Reading a minibinder's interface with an SsgA family regulator

The surface this binder covers takes in a helix near the target's C-terminus, the edge of a β-sheet and the loops around them, where hydrophobic side chains lie among aspartates and arginines. The target is an SsgA family sporulation/cell division regulator from Streptomycetaceae, and the binder is a 74-residue minibinder with three helices and a short strand. Every structure here is a prediction, and every statement about binding is inferred from those predictions without any measurement.

Target sequence: MDLITARTTMQLRTGVDTVVPVTAECSYSTADPFAVRCQFPGERDSVDWVFGRDLLARGLTAGCGDGDVHIAPADRQNVYIAVAGPNGVALLVASVSDLVDFLTRSYALVPKGTEGAHIDWDACIDRLLASPS

Starting binder: MSKDELIDIMINLIEILESKVKAYREGGGDEAIRKQIRKYLKILMELYRELMRSSPLPDNETSRRIRSFLRKFL

Predicted complex (target, then binder):
């Protein structure tokens, strides 16, 4: 199992004209090869968001998303990420170049269209059978 | 297929898988049950793949249940 991580600062909208910087840790693992995880450590409970890798990649150049999550370009350097949570909608502004660098590393590790070859079904079943109920 | 329909089917598959895991443990490692687990696990992952192409999992109770189950084997 290989893991790629990256830290990027995002701007979280907290009020009408108020934004605060938050550090997001994004990760990609060959064990879950279709998805990217972004964790927001902070003063509140940690929040993990799981995005389709290809969905995030599409969102950097064209608006995409449905329901609880939308990803769309804000300008040449920034992308909006709007996420509906239990306490309402969170709006984040993220660096296009940071996310492109991260995605490029993930696609170098697991090329698009090859994700399924990384699934070892017998190992998955053994882990599932070993996990607590 | 809509996102809500995908999620509903995934929850149903998770319930089936939980029942099969329980039966496997109670049955002392029945290979027929293991084969059923493999079949349903493959279907679940195909639906997860489809969901991840169109929409990330939101931070709600149903999505947390799906993520929690996936974490057991991914």
């Amino acid at each position: 199992m290989d893991l790629i991580t990256a830290r990027t600062t995002m701007q979280l909208r907290t009020g009408v004209d108020t934004v605060v910087p938050v550090t997001a840790e994004c990760s990609y693992s060959t064990a879950d090869p279709f998805a990217v995880r972004c964790q927001f450590p902070g003063e509140r409970d940690s929040v993990d968001w799981v995005f389709g890798r290809d969905l995030l990649a599409r969102g950097l150049t064209a608006g995409c998303g449905d329901g609880d999550v939308h990803i769309a370009p804000a300008d040449r350097q920034n992308v909006y990420i709007a996420v509906a949570g239990p306490n309402g909608v969170a709006l984040l502004v993220a660096s296009v170049s940071d996310l492109v660098d991260f995605l490029t590393r993930s696609y170098a590790l697991v090329p698009k269209g090859t994700e399924g070859a990384h699934i070892d079904w017998d190992a998955c079943i053994d882990r599932l059978l070993a996990s607590p109920s | 297929m809509s996102k809500d329909e995908l999620i509903d089917i995934m929850i149903n598959l998770i319930e089936i898988l939980e029942s099969k895991v329980k039966a496997y443990r109670e049955g002392g490692g029945d290979e027929a049950i293991r084969k059923q687990i493999r079949k349903y696990l493959k279907i679940l992952m195909e639906l997860y793949r489809e969901l991840m192409r169109s929409s990330p999992l939101p931070d709600n109770e149903t999505s947390r249940r799906i993520r929690s189950f996936l974490r057991k084997f991914l």

At the start, the binder's second helix lies against target W121 and I125, its first and third helices meet target L128, and its strand pairs with target V50. Each design mutates the best binder so far, the working design, and is compared with it.

The first design, R71Q in the third helix, is expected to leave affinity about the same. Binder R71 sits near the like charge of target R37, while glutamine makes no steady contact. Removing that possible repulsion brings no evident gain, so R71 stays.

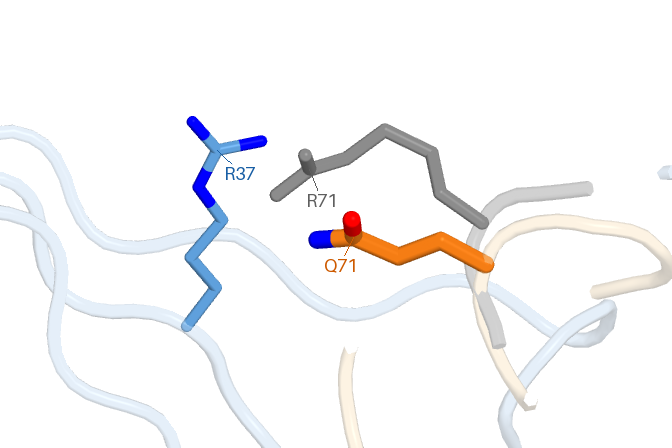
R71Q near target R37, with the old side chain in gray, the new one in orange and target residues in blue. Throughout, dashed lines are the polar contacts of just the one model drawn; the text goes by what most predictions agree on, which may be fewer bonds.

Y48R with F73Y is expected to enhance affinity greatly. In the second helix, binder Y48 hydrogen bonds to target D32, and arginine turns this into a salt bridge. In the third, tyrosine keeps phenylalanine's packing on target C124 and L128 and its backbone hydrogen bond to R127. Binder M52 also gains contact with target F34 and A35. The charge pair is a plausible cause, though neither mutation is tested alone. Both enter the working design.

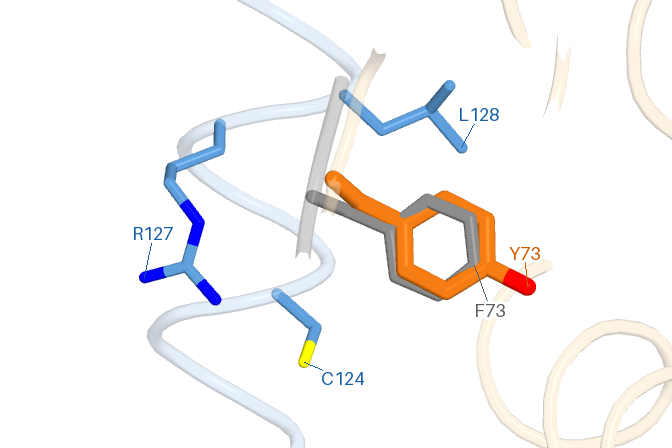
F73Y beside target C124, R127 and L128.

S55G, in the binder's strand, is expected to reduce affinity sharply. The serine only grazes target L55 and D66, and glycine only grazes target V69. Some packing appears elsewhere, but binder R53 loses its backbone hydrogen bond to target R58, among other losses. Glycine's flexibility may loosen the strand, and the serine is kept.

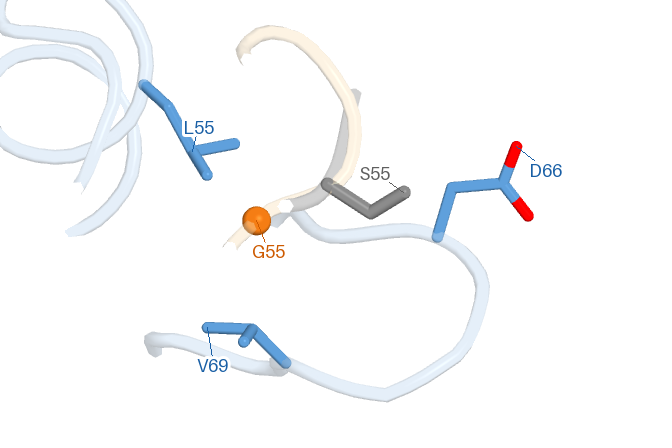
S55G with target L55, D66 and V69.

Combining R34S, R38Q, R48K and K72R is also expected to reduce affinity greatly. The binder can no longer be placed reliably, so only the old contacts are informative. Binder R34 and R38, in the second helix, pack on target I125 and form salt bridges, R34 with D122 and D126 and R38 with D122. Serine and glutamine lack that charge, which may matter more than the conservative swaps at binder R48 and at K72, a third-helix residue resting on target L128 and S131.

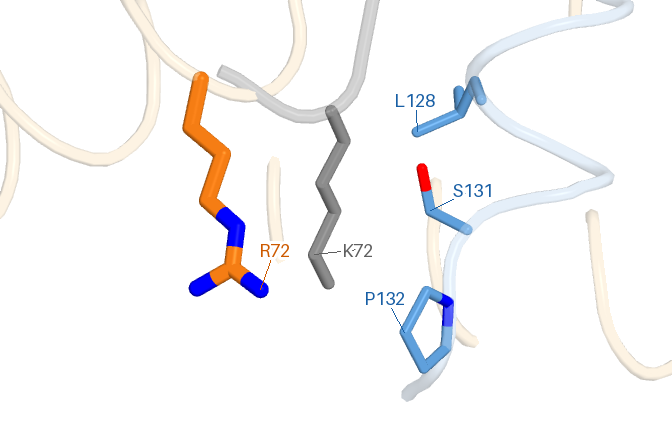
K72R, laid onto the earlier design's pose, with target L128, S131 and P132.

F69L is expected to reduce affinity. The phenylalanine in the binder's third helix packs on target L128, whereas leucine finds no lasting contact, and binder K72 slips off L128 too. The larger ring seems necessary to reach this hydrophobic spot, and it stays.

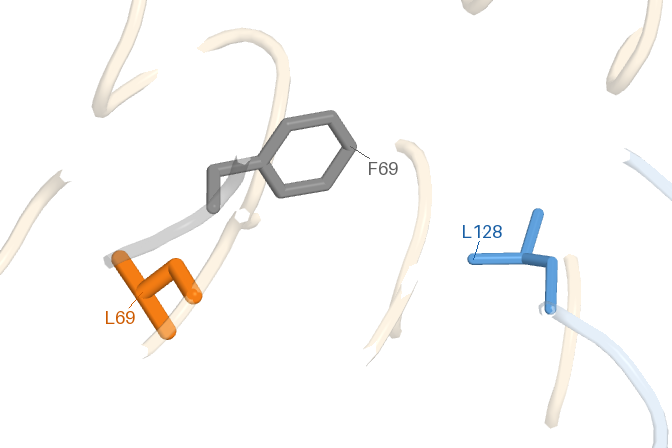
F69L next to target L128.

For R34G, R48Q, S54V and K72I together, a large reduction in affinity is expected, and no dependable binding pose emerges. The set removes the arginines that pair with target D122, D126 and D32. It also replaces binder K72, and S54, which ends the second helix with a backbone hydrogen bond to target D66. Lost charge pairing and a helix-weakening glycine are both possible causes.

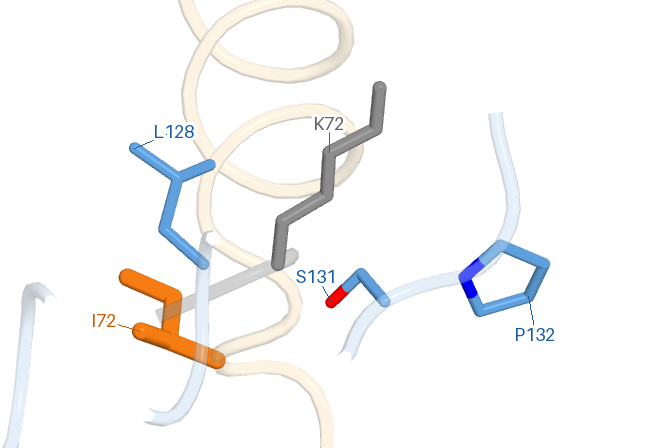
K72I, laid onto the earlier design's pose, with target L128, S131 and P132.

The next design, K3H, R53Y, K72Y and L74M, is expected to reduce affinity substantially. Binder position 3, in the first helix, loses its faint contact with target D66 and D68, while position 53 keeps its backbone bond to target R58. The rest concerns the binder's C-terminus: Y72 leaves target L128 and S131, M74 trades packing on target D32 for a backbone bond to R127, and Y73 shifts from target C124 toward S131. That rearrangement may be the cost, and none of these mutations is kept.

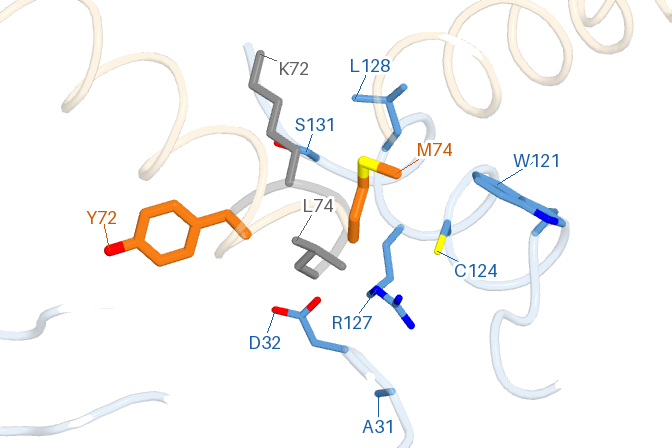
L74M and K72Y among target A31, D32, W121, C124, R127, L128 and S131.

With R34M, L41G, K42R and P58G, affinity is expected to fall steeply, and the binder's position becomes uncertain. Binder L41 and K42, in the second helix, had packed on target W121, and P58, in the strand, had brushed target D68. Glycine offers the tryptophan no side chain, and methionine cannot replace the salt bridges of binder R34. Either loss could matter, as could the added flexibility.

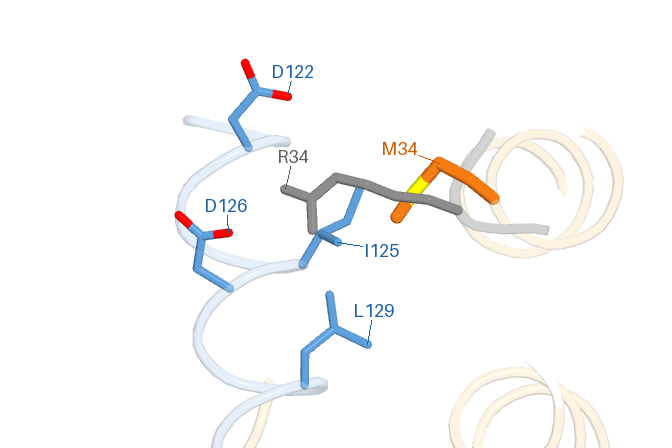
R34M with target D122, I125, D126 and L129.

Y73V is expected to enhance affinity. Like tyrosine, valine packs on target C124 and L128 and bonds to R127 through its backbone, so this site does not need an aromatic ring. Farther away, binder S55 gains a hydrogen bond to target D66. The compact side chain may fit more easily, though the local contacts do not explain the gain. V73 joins the working design.

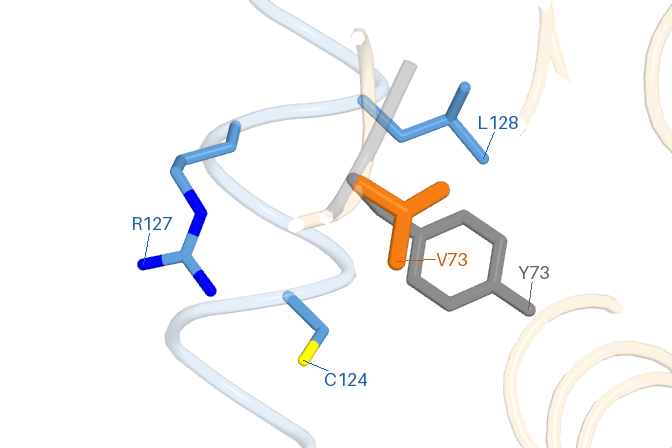
Y73V beside target C124, R127 and L128.

V21A, R49E, S54D and S55H together are expected to make little difference to affinity. In the first helix, A21 keeps target L128 but lets go of L129, while binder L17 and R25 gain contacts with L128. In the second, E49 packs on target F34 as arginine did, and D54 exchanges a backbone bond to target D66 for a salt bridge with R58. Binder H55 still bonds to D66, but V73 loses target C124. Gains and losses may cancel, and the working design is unchanged.

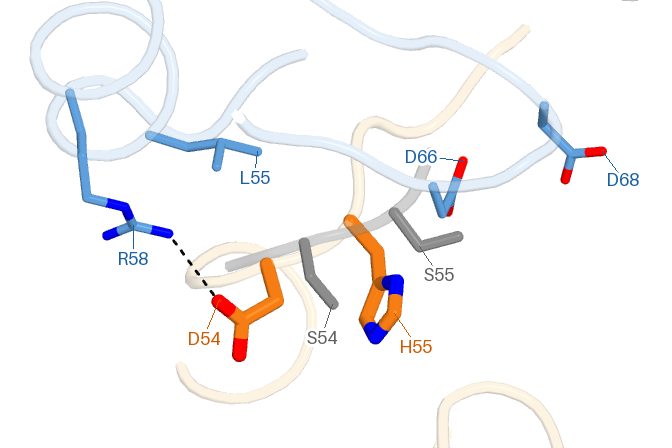
S54D and S55H with target L55, R58, D66 and D68.

On its own, R49E is expected to reduce affinity. Glutamate still packs on target F34, but binder M52 loses that ring and binder S55 loses its bond to target D66. The cost appears indirect, so other mutations may have offset it in the previous design. R49 remains for now.

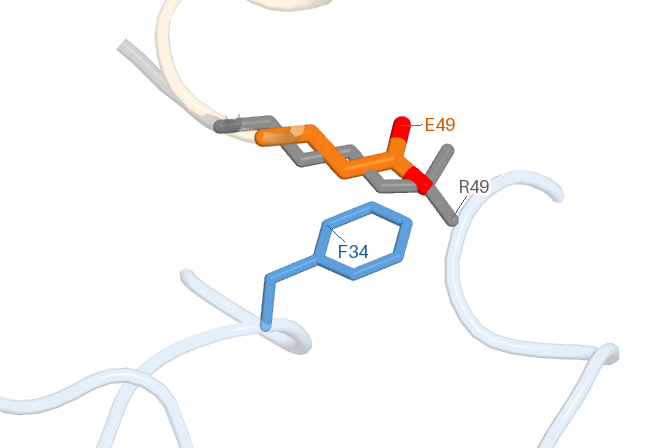
R49E against target F34.

A marked reduction in affinity is expected from R38I, R48Y, M52S and V73L, which leave the binder without a reliable pose. They remove the charges facing target D122 and D32, shrink the second-helix methionine that covers target F34 and A35, and enlarge the valine on target C124 and L128. Tyrosine at 48 was compatible with a pose in the starting binder, so it is unlikely to be the whole explanation.

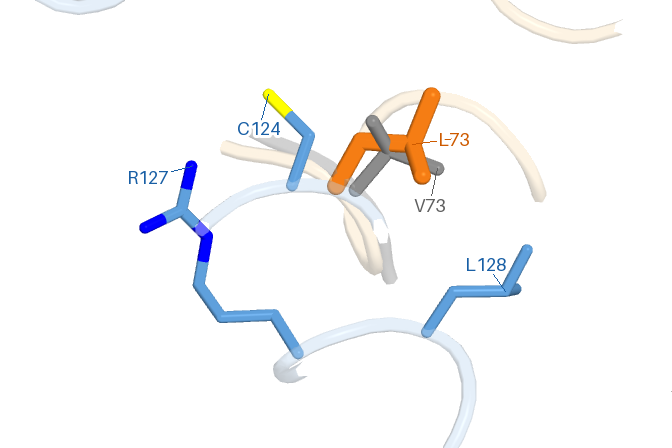
V73L, laid onto the earlier design's pose, with target C124, R127 and L128.

R34Y, R38N, M45E and R48Q, all in the second helix, are expected to reduce affinity severely, again with no trustworthy pose. The arginines facing target D122, D126 and D32 become neutral, and a glutamate replaces the methionine on target W121. Making this helix more negative probably suits an acidic, partly hydrophobic surface poorly.

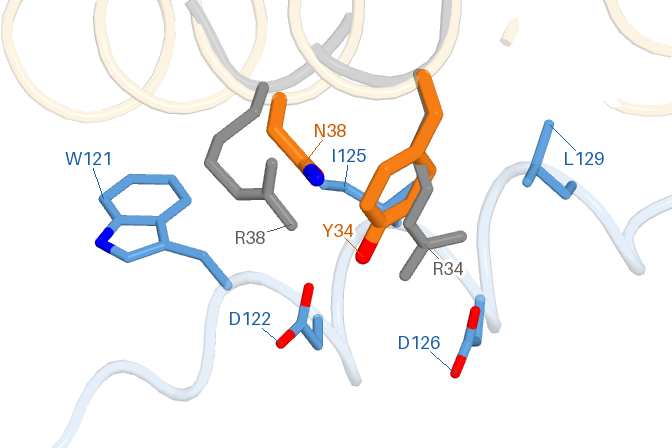
R34Y and R38N, laid onto the earlier design's pose, with target W121, D122, I125, D126 and L129.

V21A, R49E, P56A and L74Q are expected to enhance affinity. Binder P56, in the strand, packed on target V69; alanine also reaches W49 and F51 and makes a backbone hydrogen bond to D66, perhaps helped by the amide hydrogen that proline lacks. Binder L74 rested on target D32, whereas glutamine packs on A31 and C124, hydrogen bonds to the backbone of A31, and uses its own backbone to bond to R127. Binder A21 and E49 behave as before, L41 gains target I125, and S54 and S55 lose their bonds to D66.

Since R49E alone was unfavorable and a design with both V21A and R49E was neutral, positions 56 and 74 are the likelier contributors, though neither is isolated. All four mutations pass into the working design.

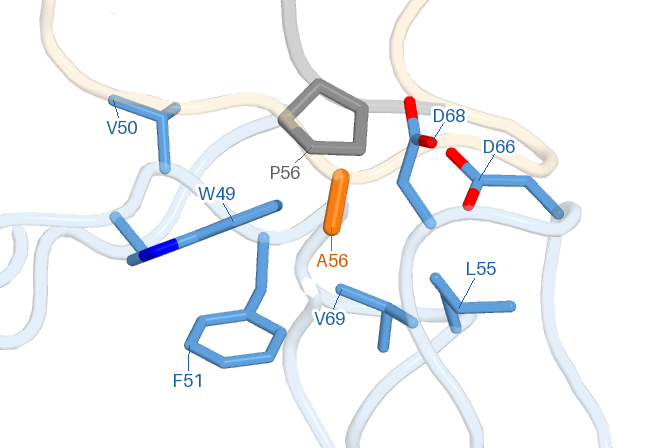
P56A among target W49, V50, F51, L55, D66, D68 and V69.

L70I, in the third helix, is expected to reduce affinity. Leucine packs on target D32, which isoleucine hardly reaches. Binder D59, in the loop after the strand, also loses its salt bridge with target R37 and its packing on V50. Branching next to the backbone may fit this helix less well, so leucine stays.

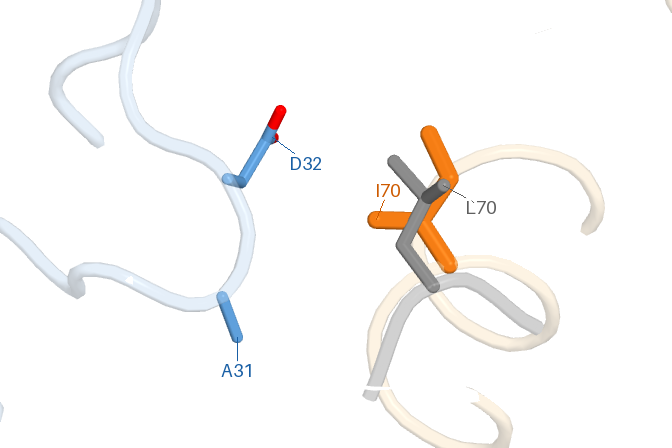
L70I near target A31 and D32.

The set L41Q, E49P, A56T and K72E is expected to reduce affinity greatly, and yields no convincing pose. It makes the side chain on target W121 and I125 polar, puts proline into the helix over target F34, enlarges the alanine against the target's sheet and reverses the charge beside target S131. Any of these could contribute.

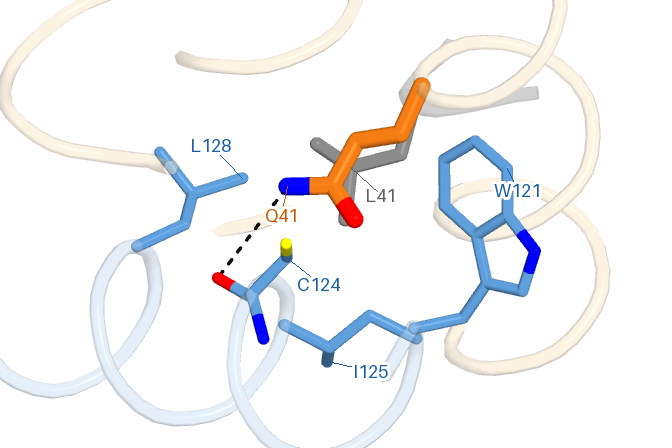
L41Q with target W121, C124, I125 and L128.

E18Y, M52N, P58V and Q74L are expected to bring a large reduction in affinity. Binder Y18, in the first helix, adds packing on target L128 and S133. However, N52 retains only target G52 from methionine's broad footprint, V58 leaves target W49, and L74 returns to target D32, giving up the hydrogen bonds made by Q74. Binder S55 also loses its backbone pairing with target G52. The added packing apparently cannot compensate, and the set is dropped.

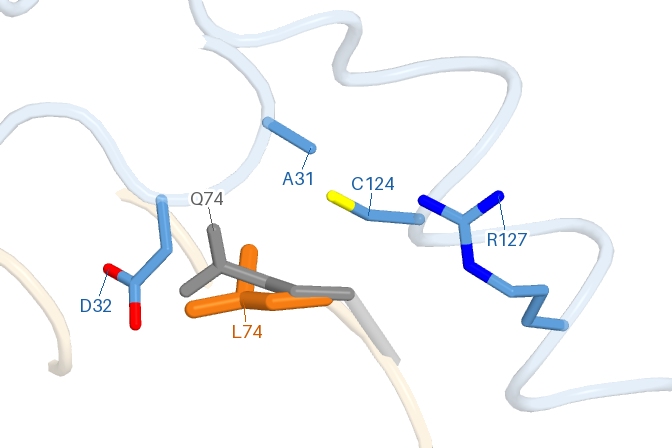
Q74L, with the old binder laid onto the new pose, among target A31, D32, C124 and R127.

L57F with Q74N is expected to reduce affinity strongly. In the binder's strand, phenylalanine preserves the backbone pairing with target V50. Asparagine keeps the packing on target A31 and the backbone bond to R127, but loses the hydrogen bond to A31 and the contact with C124. Binder D59 also parts from target R37. The shorter amide may fall short, although the bulkier residue at 57 could share the blame.

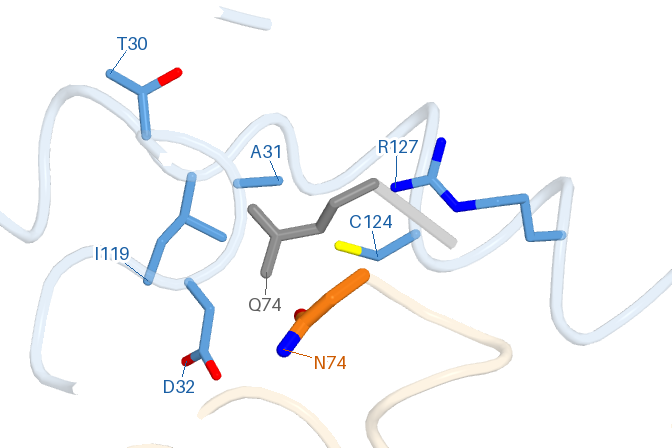
Q74N with target T30, A31, D32, I119, C124 and R127.

The best design overall carries V21A, Y48R, R49E, P56A, F73V and L74Q relative to the start. Its interface is predicted with confidence, and its affinity is expected to be far higher than the starting binder's.

Final binder: MSKDELIDIMINLIEILESKAKAYREGGGDEAIRKQIRKYLKILMELREELMRSSALPDNETSRRIRSFLRKVQ

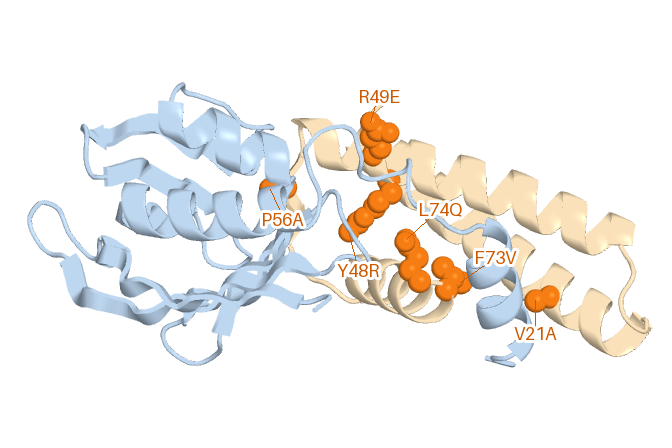
The final complex, with the target in pale blue, the binder in pale orange and side chains that differ from the start as orange spheres.

For this target, the predictions favor arginines at binder positions 34, 38 and 48, facing target D122, D126 and D32. They favor hydrophobic side chains alongside: L41 and M45 on target W121, M52 across target F34 and the sheet, F69 on target L128, and L70 against target D32. The binder's strand does well with backbone pairing to target V50 and G52 and an alanine at 56, and its C-terminus with a compact valine at 73 and a glutamine at 74 that reaches target A31. The support is most direct for S55, F69, L70 and V73, where single mutations were compared; the other preferences rest on contacts and combined changes.

The predictions disfavor glycine at 55, leucine at 69, isoleucine at 70 and R49E by itself. They also argue against combinations that strip the second helix of its arginines or put polar or tiny residues where it meets the target's hydrophobic side chains.